# Mutating a minibinder against a Fibrobacter flavodoxin domain-containing protein

The target is a flavodoxin domain-containing protein from Fibrobacter.

Target sequence: MNSIIIYGSRYGSTKRYAERLAEITGLKAVFYTDVKNVADYDRVVYLGALCAGGVMGLKKTVCGLSASQELFVATVGLADPTDAENVNHIRGCIKKQVPASHYDESKIFHLRGAIDYTPMANKSTS

Starting minibinder: DISLSYIKSLLKKYGVKNGATYDILVLALSFIASSKKIKSKSKKEQKKIAEKFVEKYLKKEKKNQ

The two are predicted to dock like this:
Amino acid sequence: MNSIIIYGSRYGSTKRYAERLAEITGLKAVFYTDVKNVADYDRVVYLGALCAGGVMGLKKTVCGLSASQELFVATVGLADPTDAENVNHIRGCIKKQVPASHYDESKIFHLRGAIDYTPMANKSTS
Amino acid sequence: DISLSYIKSLLKKYGVKNGATYDILVLALSFIASSKKIKSKSKKEQKKIAEKFVEKYLKKEKKNQ
Repeated sequence: MNSIIIYGSRYGSTKRYAERLAEITGLKAVFYTDVKNVADYDRVVYLGALCAGGVMGLKKTVCGLSASQELFVATVGLADPTDAENVNHIRGCIKKQVPASHYDESKIFHLRGAIDYTPMANKSTS
Repeated sequence: DISLSYIKSLLKKYGVKNGATYDILVLALSFIASSKKIKSKSKKEQKKIAEKFVEKYLKKEKKNQ
């Protein structure tokens, strides 16, 4: 019944995606260090920026989950999510960060980090 | 059961192009459709709910232009 959106970066696309998701769903979006008791929620959507060690803040967040809680993970990054090497690396990190009971590839989403028409980041390959 | 492939085809039907809007709507609809409240409804009702969310979101996007 209770659902929450948790995000792992205050900057860039990650926070913007979390705010957009909150708008669509009507749910509260909270920065991961501000979440007191993640176990109070039935369903959790975690949006995390990709960094060298995996998904920022994900492991800390999932440590508080019980087996009965549902977890959705959305990664945000500039790496091309259609490239199998990138996806394999990202999913390998998520497997290490979450218990097997919460690892479900049907609930893992890869969001593009560069989403604006700004002149810096024009279209890549066709 | 609303599948990921159904969600993707629904977004294409409504003309949602690849990009941030597509990505966030796939996530949002997947999350909503898998809730106990929505899963307890008939497949027909679940599909109606998904369609209304897409229509509502696109109406809001158009207004913001």

All structures and binding effects here are computed predictions, not experimental measurements.

## Ala20→Pro and Tyr57→Phe

The predicted effect of this pair is positive. In the binder's second helix, Pro20 rests against target Tyr17 and Ile115, as alanine did. In its fourth, Phe57 sheds a hydroxyl but still meets target Arg20 and Ile24. Proline may steady the start of its helix, though the contacts don't explain the gain. This candidate becomes the working design.

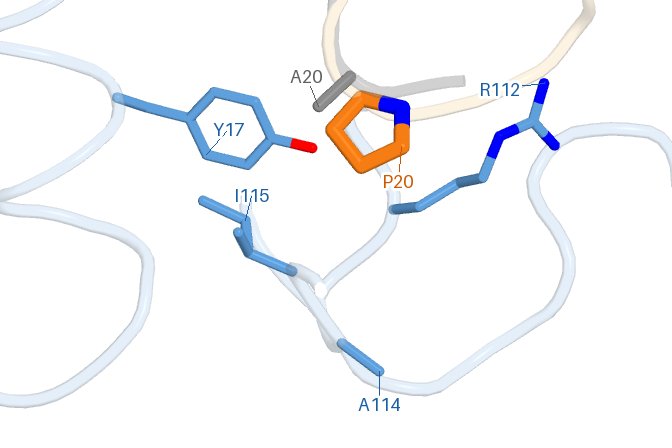
Ala20→Pro near target Tyr17 and Ile115, with the old side chain gray, the new one orange and target residues blue. Dashes in these pictures mark polar contacts in a single prediction; the discussion ignores those that don't recur across predictions.

## Phe53→Tyr and Glu61→Lys

Predicted affinity holds roughly steady. Both sites are in the fourth helix, where Tyr53 inherits phenylalanine's contact with target Ile24. Lys61 reverses a charge and gives up the salt bridge to target Arg20, suggesting that bridge is dispensable. Neither mutation is kept.

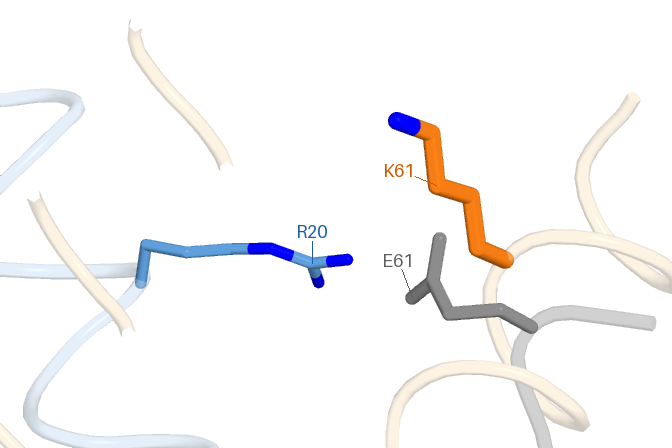
Glu61→Lys beside target Arg20.

## Ile24→Arg and Ala28→Ile

This candidate brings a large predicted loss, with no reliable bound structure. In the second helix, binder Ile24 had nestled against target Tyr17, Arg20, Leu21 and Ile24. Arginine probably puts unwelcome charge on that largely greasy patch, while Ile28 adds bulk one turn away.

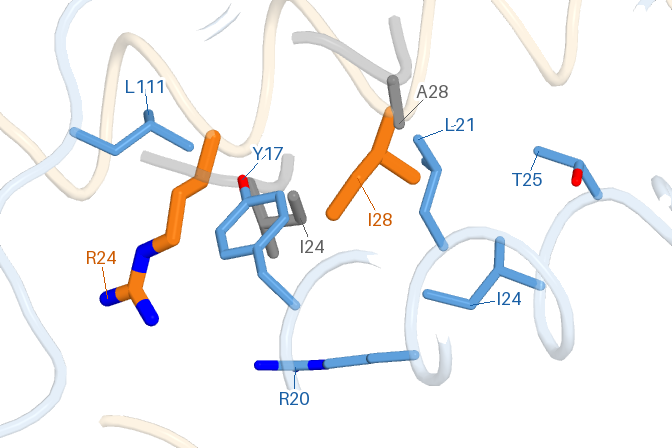
Ile24→Arg and Ala28→Ile near target Tyr17, Leu21 and Ile24.

## Pro20→Ala and Asp23→Leu

Predicted affinity falls sharply, and no convincing complex emerges. Binder Asp23, in the second helix, had held target Arg112 through a salt bridge and a hydrogen bond to its backbone. Leucine's side chain can make neither. Since the starting design accommodates Ala20, losing the aspartate is the likelier cause.

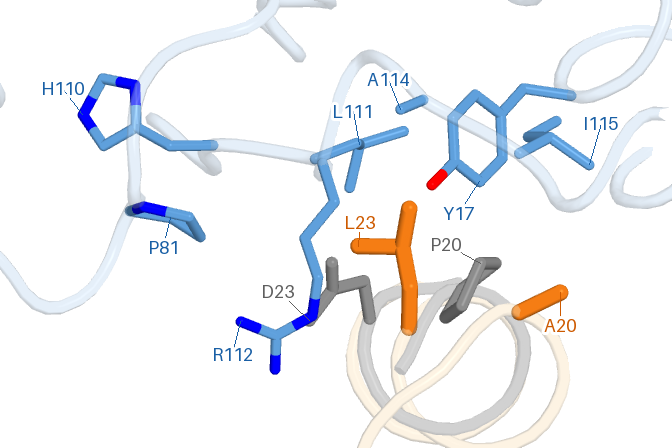
Asp23→Leu and Pro20→Ala, overlaid on the earlier pose near target Tyr17 and Arg112.

## Thr21→Asn and Phe53→Ile

Here predicted affinity rises. Binder Thr21 had no steady partner, whereas Asn21 hydrogen-bonds to target Arg20 from the second helix. The smaller Ile53 only grazes target Ile24, while binder Ala28 and Ile32 settle against target Ile24 and Thr25. Either the new bond or the repacking could be responsible. Both mutations join the working design.

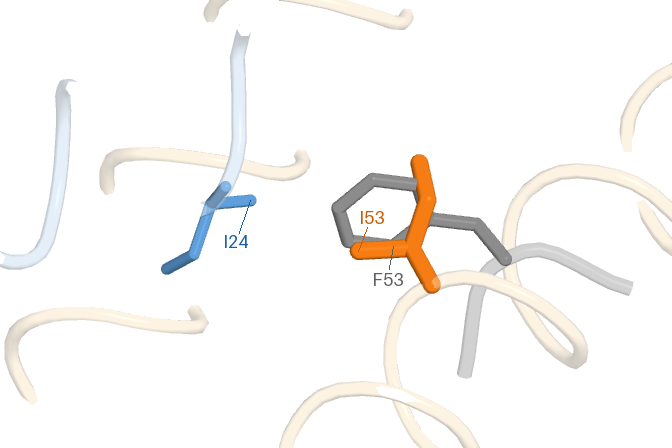
Phe53→Ile beside target Ile24.

## Phe31→Met and Ser34→Trp

These second-helix mutations are expected to hurt. Binder Phe31 had spanned target Ser3, Leu27, Arg43, Val45 and Phe72. Methionine keeps part of that footprint and reaches target Leu21, but may fill the space less well than a ring. Trp34 finds target Ser3, Thr25 and Leu27 while surrendering serine's hydrogen bond to target Arg43. The working design stands.

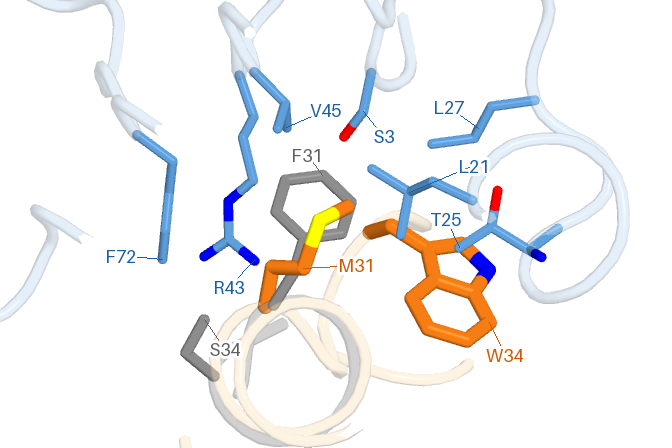
Phe31→Met and Ser34→Trp among target Thr25, Leu27, Arg43 and Phe72.

## Pro20→Ser and Ala28→Ile

The result is a predicted loss. Ser20 still touches target Tyr17, and Ile28 reaches target Leu21 as well as Ile24. However, binder Ile24 and Leu27 both lose target Leu21. The bulkier residue may displace its neighbors, or the helix may miss proline's rigidity.

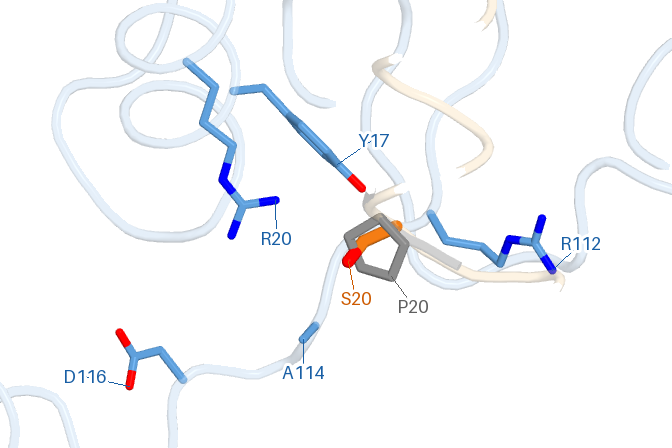
Pro20→Ser near target Tyr17 and Arg20.

## Asn18→Gln and Lys60→Asp

Predicted affinity barely moves. From a binder loop, the longer Gln18 hydrogen-bonds to target Arg112, which asparagine only brushed. In the fourth helix, Asp60 loses lysine's salt bridge to target Glu23. The changes may cancel, or both may matter little, and neither is adopted.

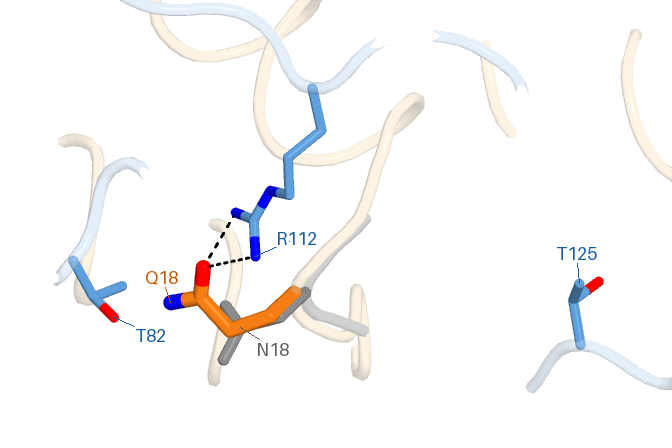
Asn18→Gln near target Arg112.

## Ile24→Leu and Leu27→Phe

The predicted effect is neutral. Binder Leu24 adds target Arg20 and Ile24 to its contacts. Binder Phe27 keeps leucine's partners, target Leu21, Val45 and Phe109, and adds Phe72 and Ala74. This surface seems to accept other hydrophobic shapes without rewarding the extra contact, so the working design stays.

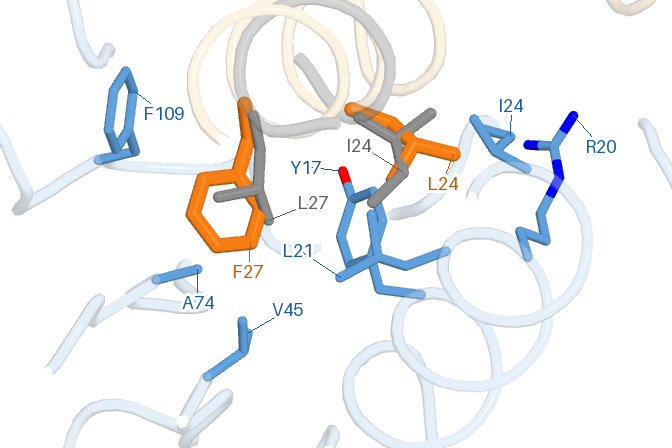
Leu27→Phe and Ile24→Leu against target Tyr17, Leu21, Val45 and Phe109.

## Asn18→Asp and Asn21→Ser

Again, predicted affinity is about the same. Asp18 leans against target Arg112 without forming a salt bridge. Ser21 preserves the hydrogen bond to target Arg20, so either small polar residue appears able to do that job. The candidate is set aside.

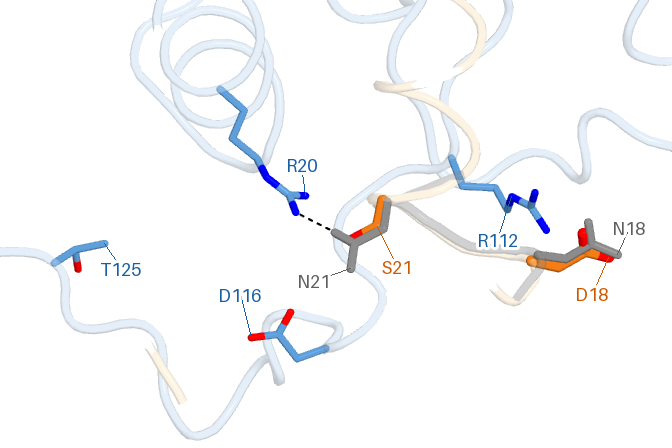
Asn21→Ser and Asn18→Asp near target Arg20 and Arg112.

## Leu27→Arg and Ile32→Thr

Predicted affinity decreases steeply, leaving no dependable pose. Arginine would bring charge into the hydrophobic cluster of target Leu21, Val45 and Phe109, which is probably costly. Further along the second helix, threonine also offers less nonpolar surface where binder Ile32 met target Thr25.

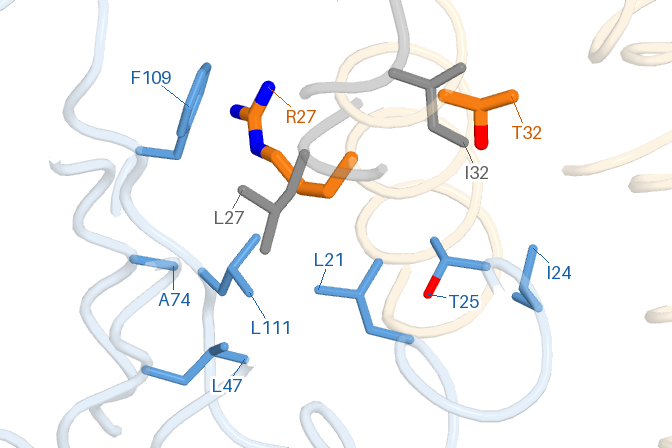
Leu27→Arg and Ile32→Thr near target Leu21, Thr25 and Phe109.

## Ser30→Trp and Ser35→Tyr

For these two aromatics, the predicted effect is negative. Trp30, in the second helix, touches target Phe109 as serine did, and Tyr35 in the following loop leans on target Arg43. Meanwhile binder Leu27 loses target Val45, hinting that the added bulk disturbs deeper packing.

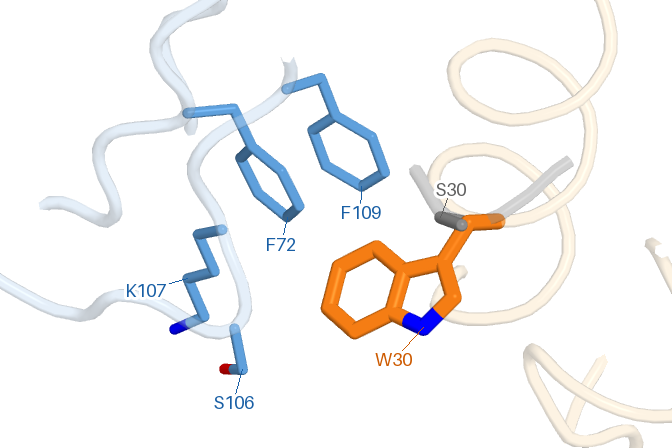
Ser30→Trp near target Phe72 and Phe109.

## Ile24→Tyr and Lys60→Asn

This pair is expected to hurt. Tyr24 hydrogen-bonds to the backbone of target Arg20 and Leu21, but binder Pro20 loses target Tyr17, and binder Leu27 slides off target Leu21 and Val45. Asn60 drops the bridge to target Glu23. An earlier candidate tolerated that, making the large ring the stronger suspect.

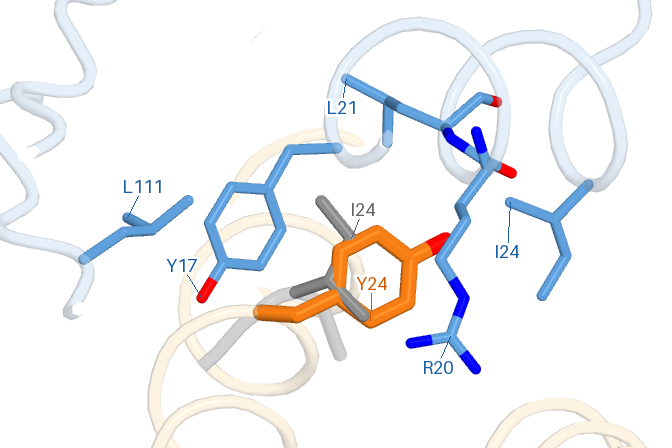
Ile24→Tyr among target Tyr17, Arg20 and Leu21.

## Gly19→Phe and Leu27→Gln

A large predicted loss follows, and the binder finds no credible placement. Glutamine puts a polar amide where binder Leu27 met hydrophobic target side chains. Replacing Gly19, which only skimmed target Arg112, could also strain the binder's loop, so the blame remains uncertain.

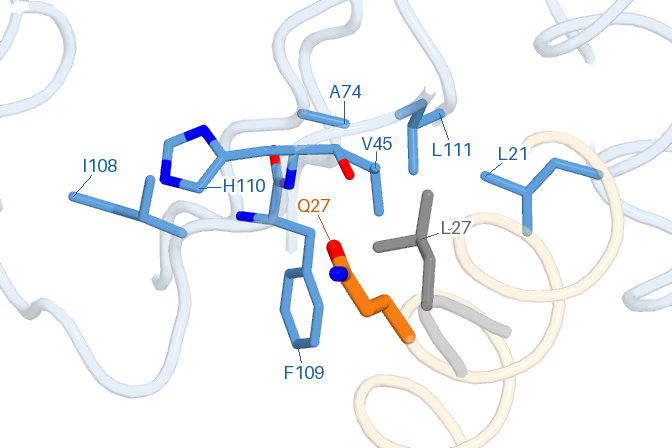
Leu27→Gln, overlaid on the earlier pose near target Leu21, Val45 and Phe109.

## Asp23→Met and Leu27→Met

With two methionines, predicted affinity falls. Met23 still touches target Leu111 but forfeits both polar links to target Arg112. Met27 stays hydrophobic, trading target Val45 for Ala74. Nonpolar contact seems a poor substitute for aspartate's bonds, though both mutations may contribute.

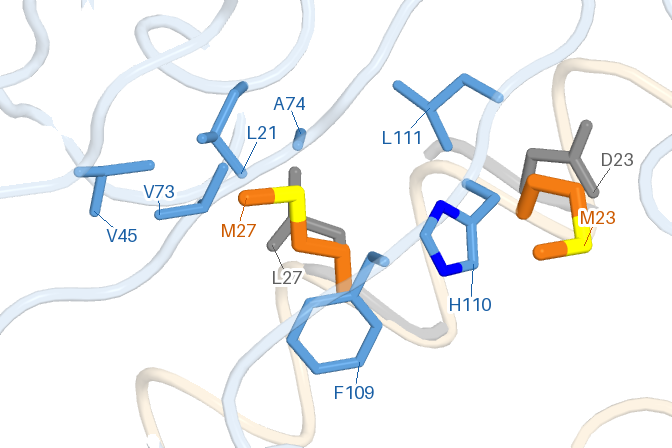
Leu27→Met and Asp23→Met near target Val45, Ala74 and Leu111.

## Ile24→Pro and Leu25→Arg

The predicted effect is strongly negative, with no trustworthy complex. Proline removes isoleucine's packing against target Tyr17 and Leu21 and, deeper into the helix than Pro20, probably disrupts backbone hydrogen bonding. Binder Leu25 hardly touched the target, so Arg25 might instead affect the binder's own fold.

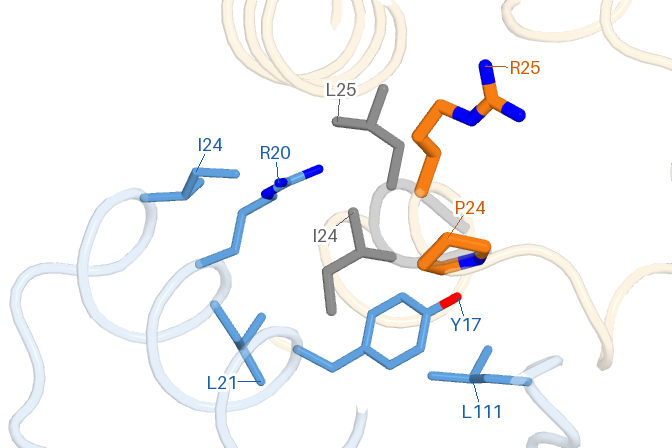
Ile24→Pro and Leu25→Arg near target Tyr17, Leu21 and Ile24.

## Pro20→Val and Ile24→Trp

Predicted affinity decreases substantially. Val20 contacts target Arg112 in place of Tyr17. Trp24 covers target Tyr17, Arg20 and Leu21, but binder Leu27 loses target Val45 and binder Phe57 loses target Ile24. Like tyrosine, tryptophan may be too large to let its neighbors seat properly.

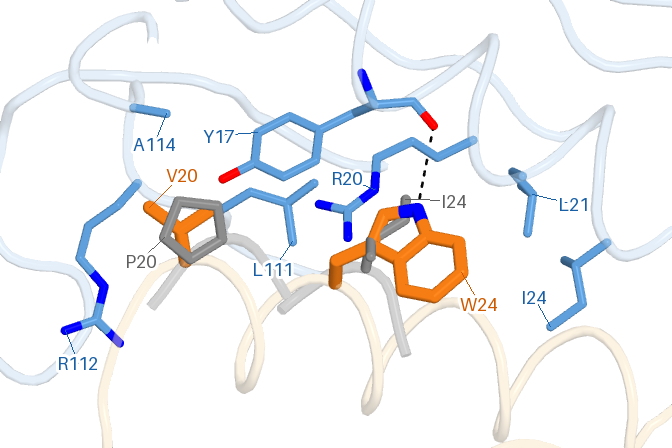
Ile24→Trp and Pro20→Val near target Tyr17, Leu21 and Arg112.

## Asp23→Thr and Phe31→Glu

This candidate gives a large predicted loss, and the binder shifts. Thr23 touches target Phe109 and Leu111 but lacks the bonds to Arg112. Glu31 gains a salt bridge to target Arg43 and a hydrogen bond to Ser3, yet abandons Val45 and Phe72. The new polar links apparently cannot replace two anchors.

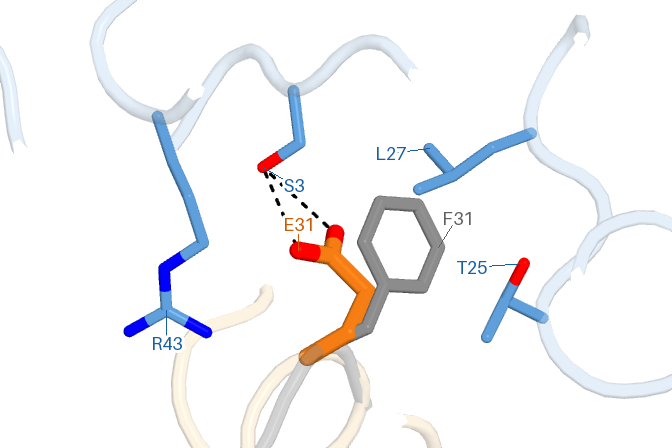
Phe31→Glu near target Ser3 and Arg43, with the old binder overlaid on the new pose.

## Asp23→Leu and Ile24→Ala

Predicted affinity falls a long way as the pose moves. Leu23 sits against target Leu21, Ala74 and Phe109, away from Arg112. Little Ala24 touches target Ile24 but loses Tyr17 and Leu21. Without the aspartate's directional bonds or the isoleucine's bulk, the helix probably slips out of position.

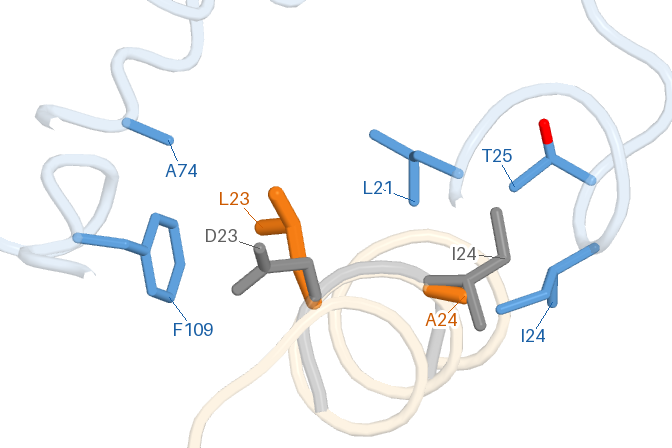
Asp23→Leu and Ile24→Ala near target Leu21, Ile24 and Phe109, with the old binder overlaid on the new pose.

## What this target wants

The best design carries Ala20→Pro, Thr21→Asn, Phe53→Ile and Tyr57→Phe. It has a confidently modelled interface and a large predicted gain over the start.

Final sequence: DISLSYIKSLLKKYGVKNGPNYDILVLALSFIASSKKIKSKSKKEQKKIAEKIVEKFLKKEKKNQ

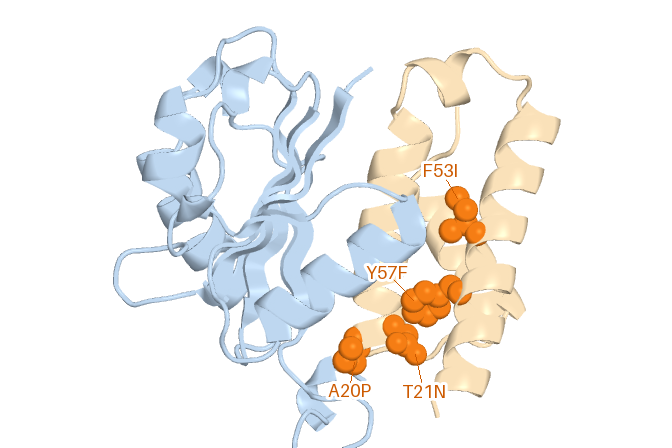
The final complex, with the target pale blue, the binder pale orange and side chains that differ from the start as orange spheres.

The predictions favor a second helix with a hydrophobic face and a polar anchor. Binder position 24 suits isoleucine or leucine against target Tyr17 and Leu21. Position 27 suits leucine or phenylalanine against target Leu21, Val45 and Phe109, and position 31 favors phenylalanine beside target Val45 and Phe72. Binder Asp23 supplies the anchor to target Arg112, and every candidate replacing it shows a predicted loss.

Around that core, the predictions favor proline at binder position 20, asparagine or serine at 21 to reach target Arg20, and small residues at 28, 30 and 34. The salt bridges from binder positions 60 and 61 look more negotiable.

Because mutations came in pairs, these preferences are inferences. Still, the predictions argue against charge at binder positions 24, 27 and 31, a polar amide at 27, and proline, alanine or a large aromatic at 24.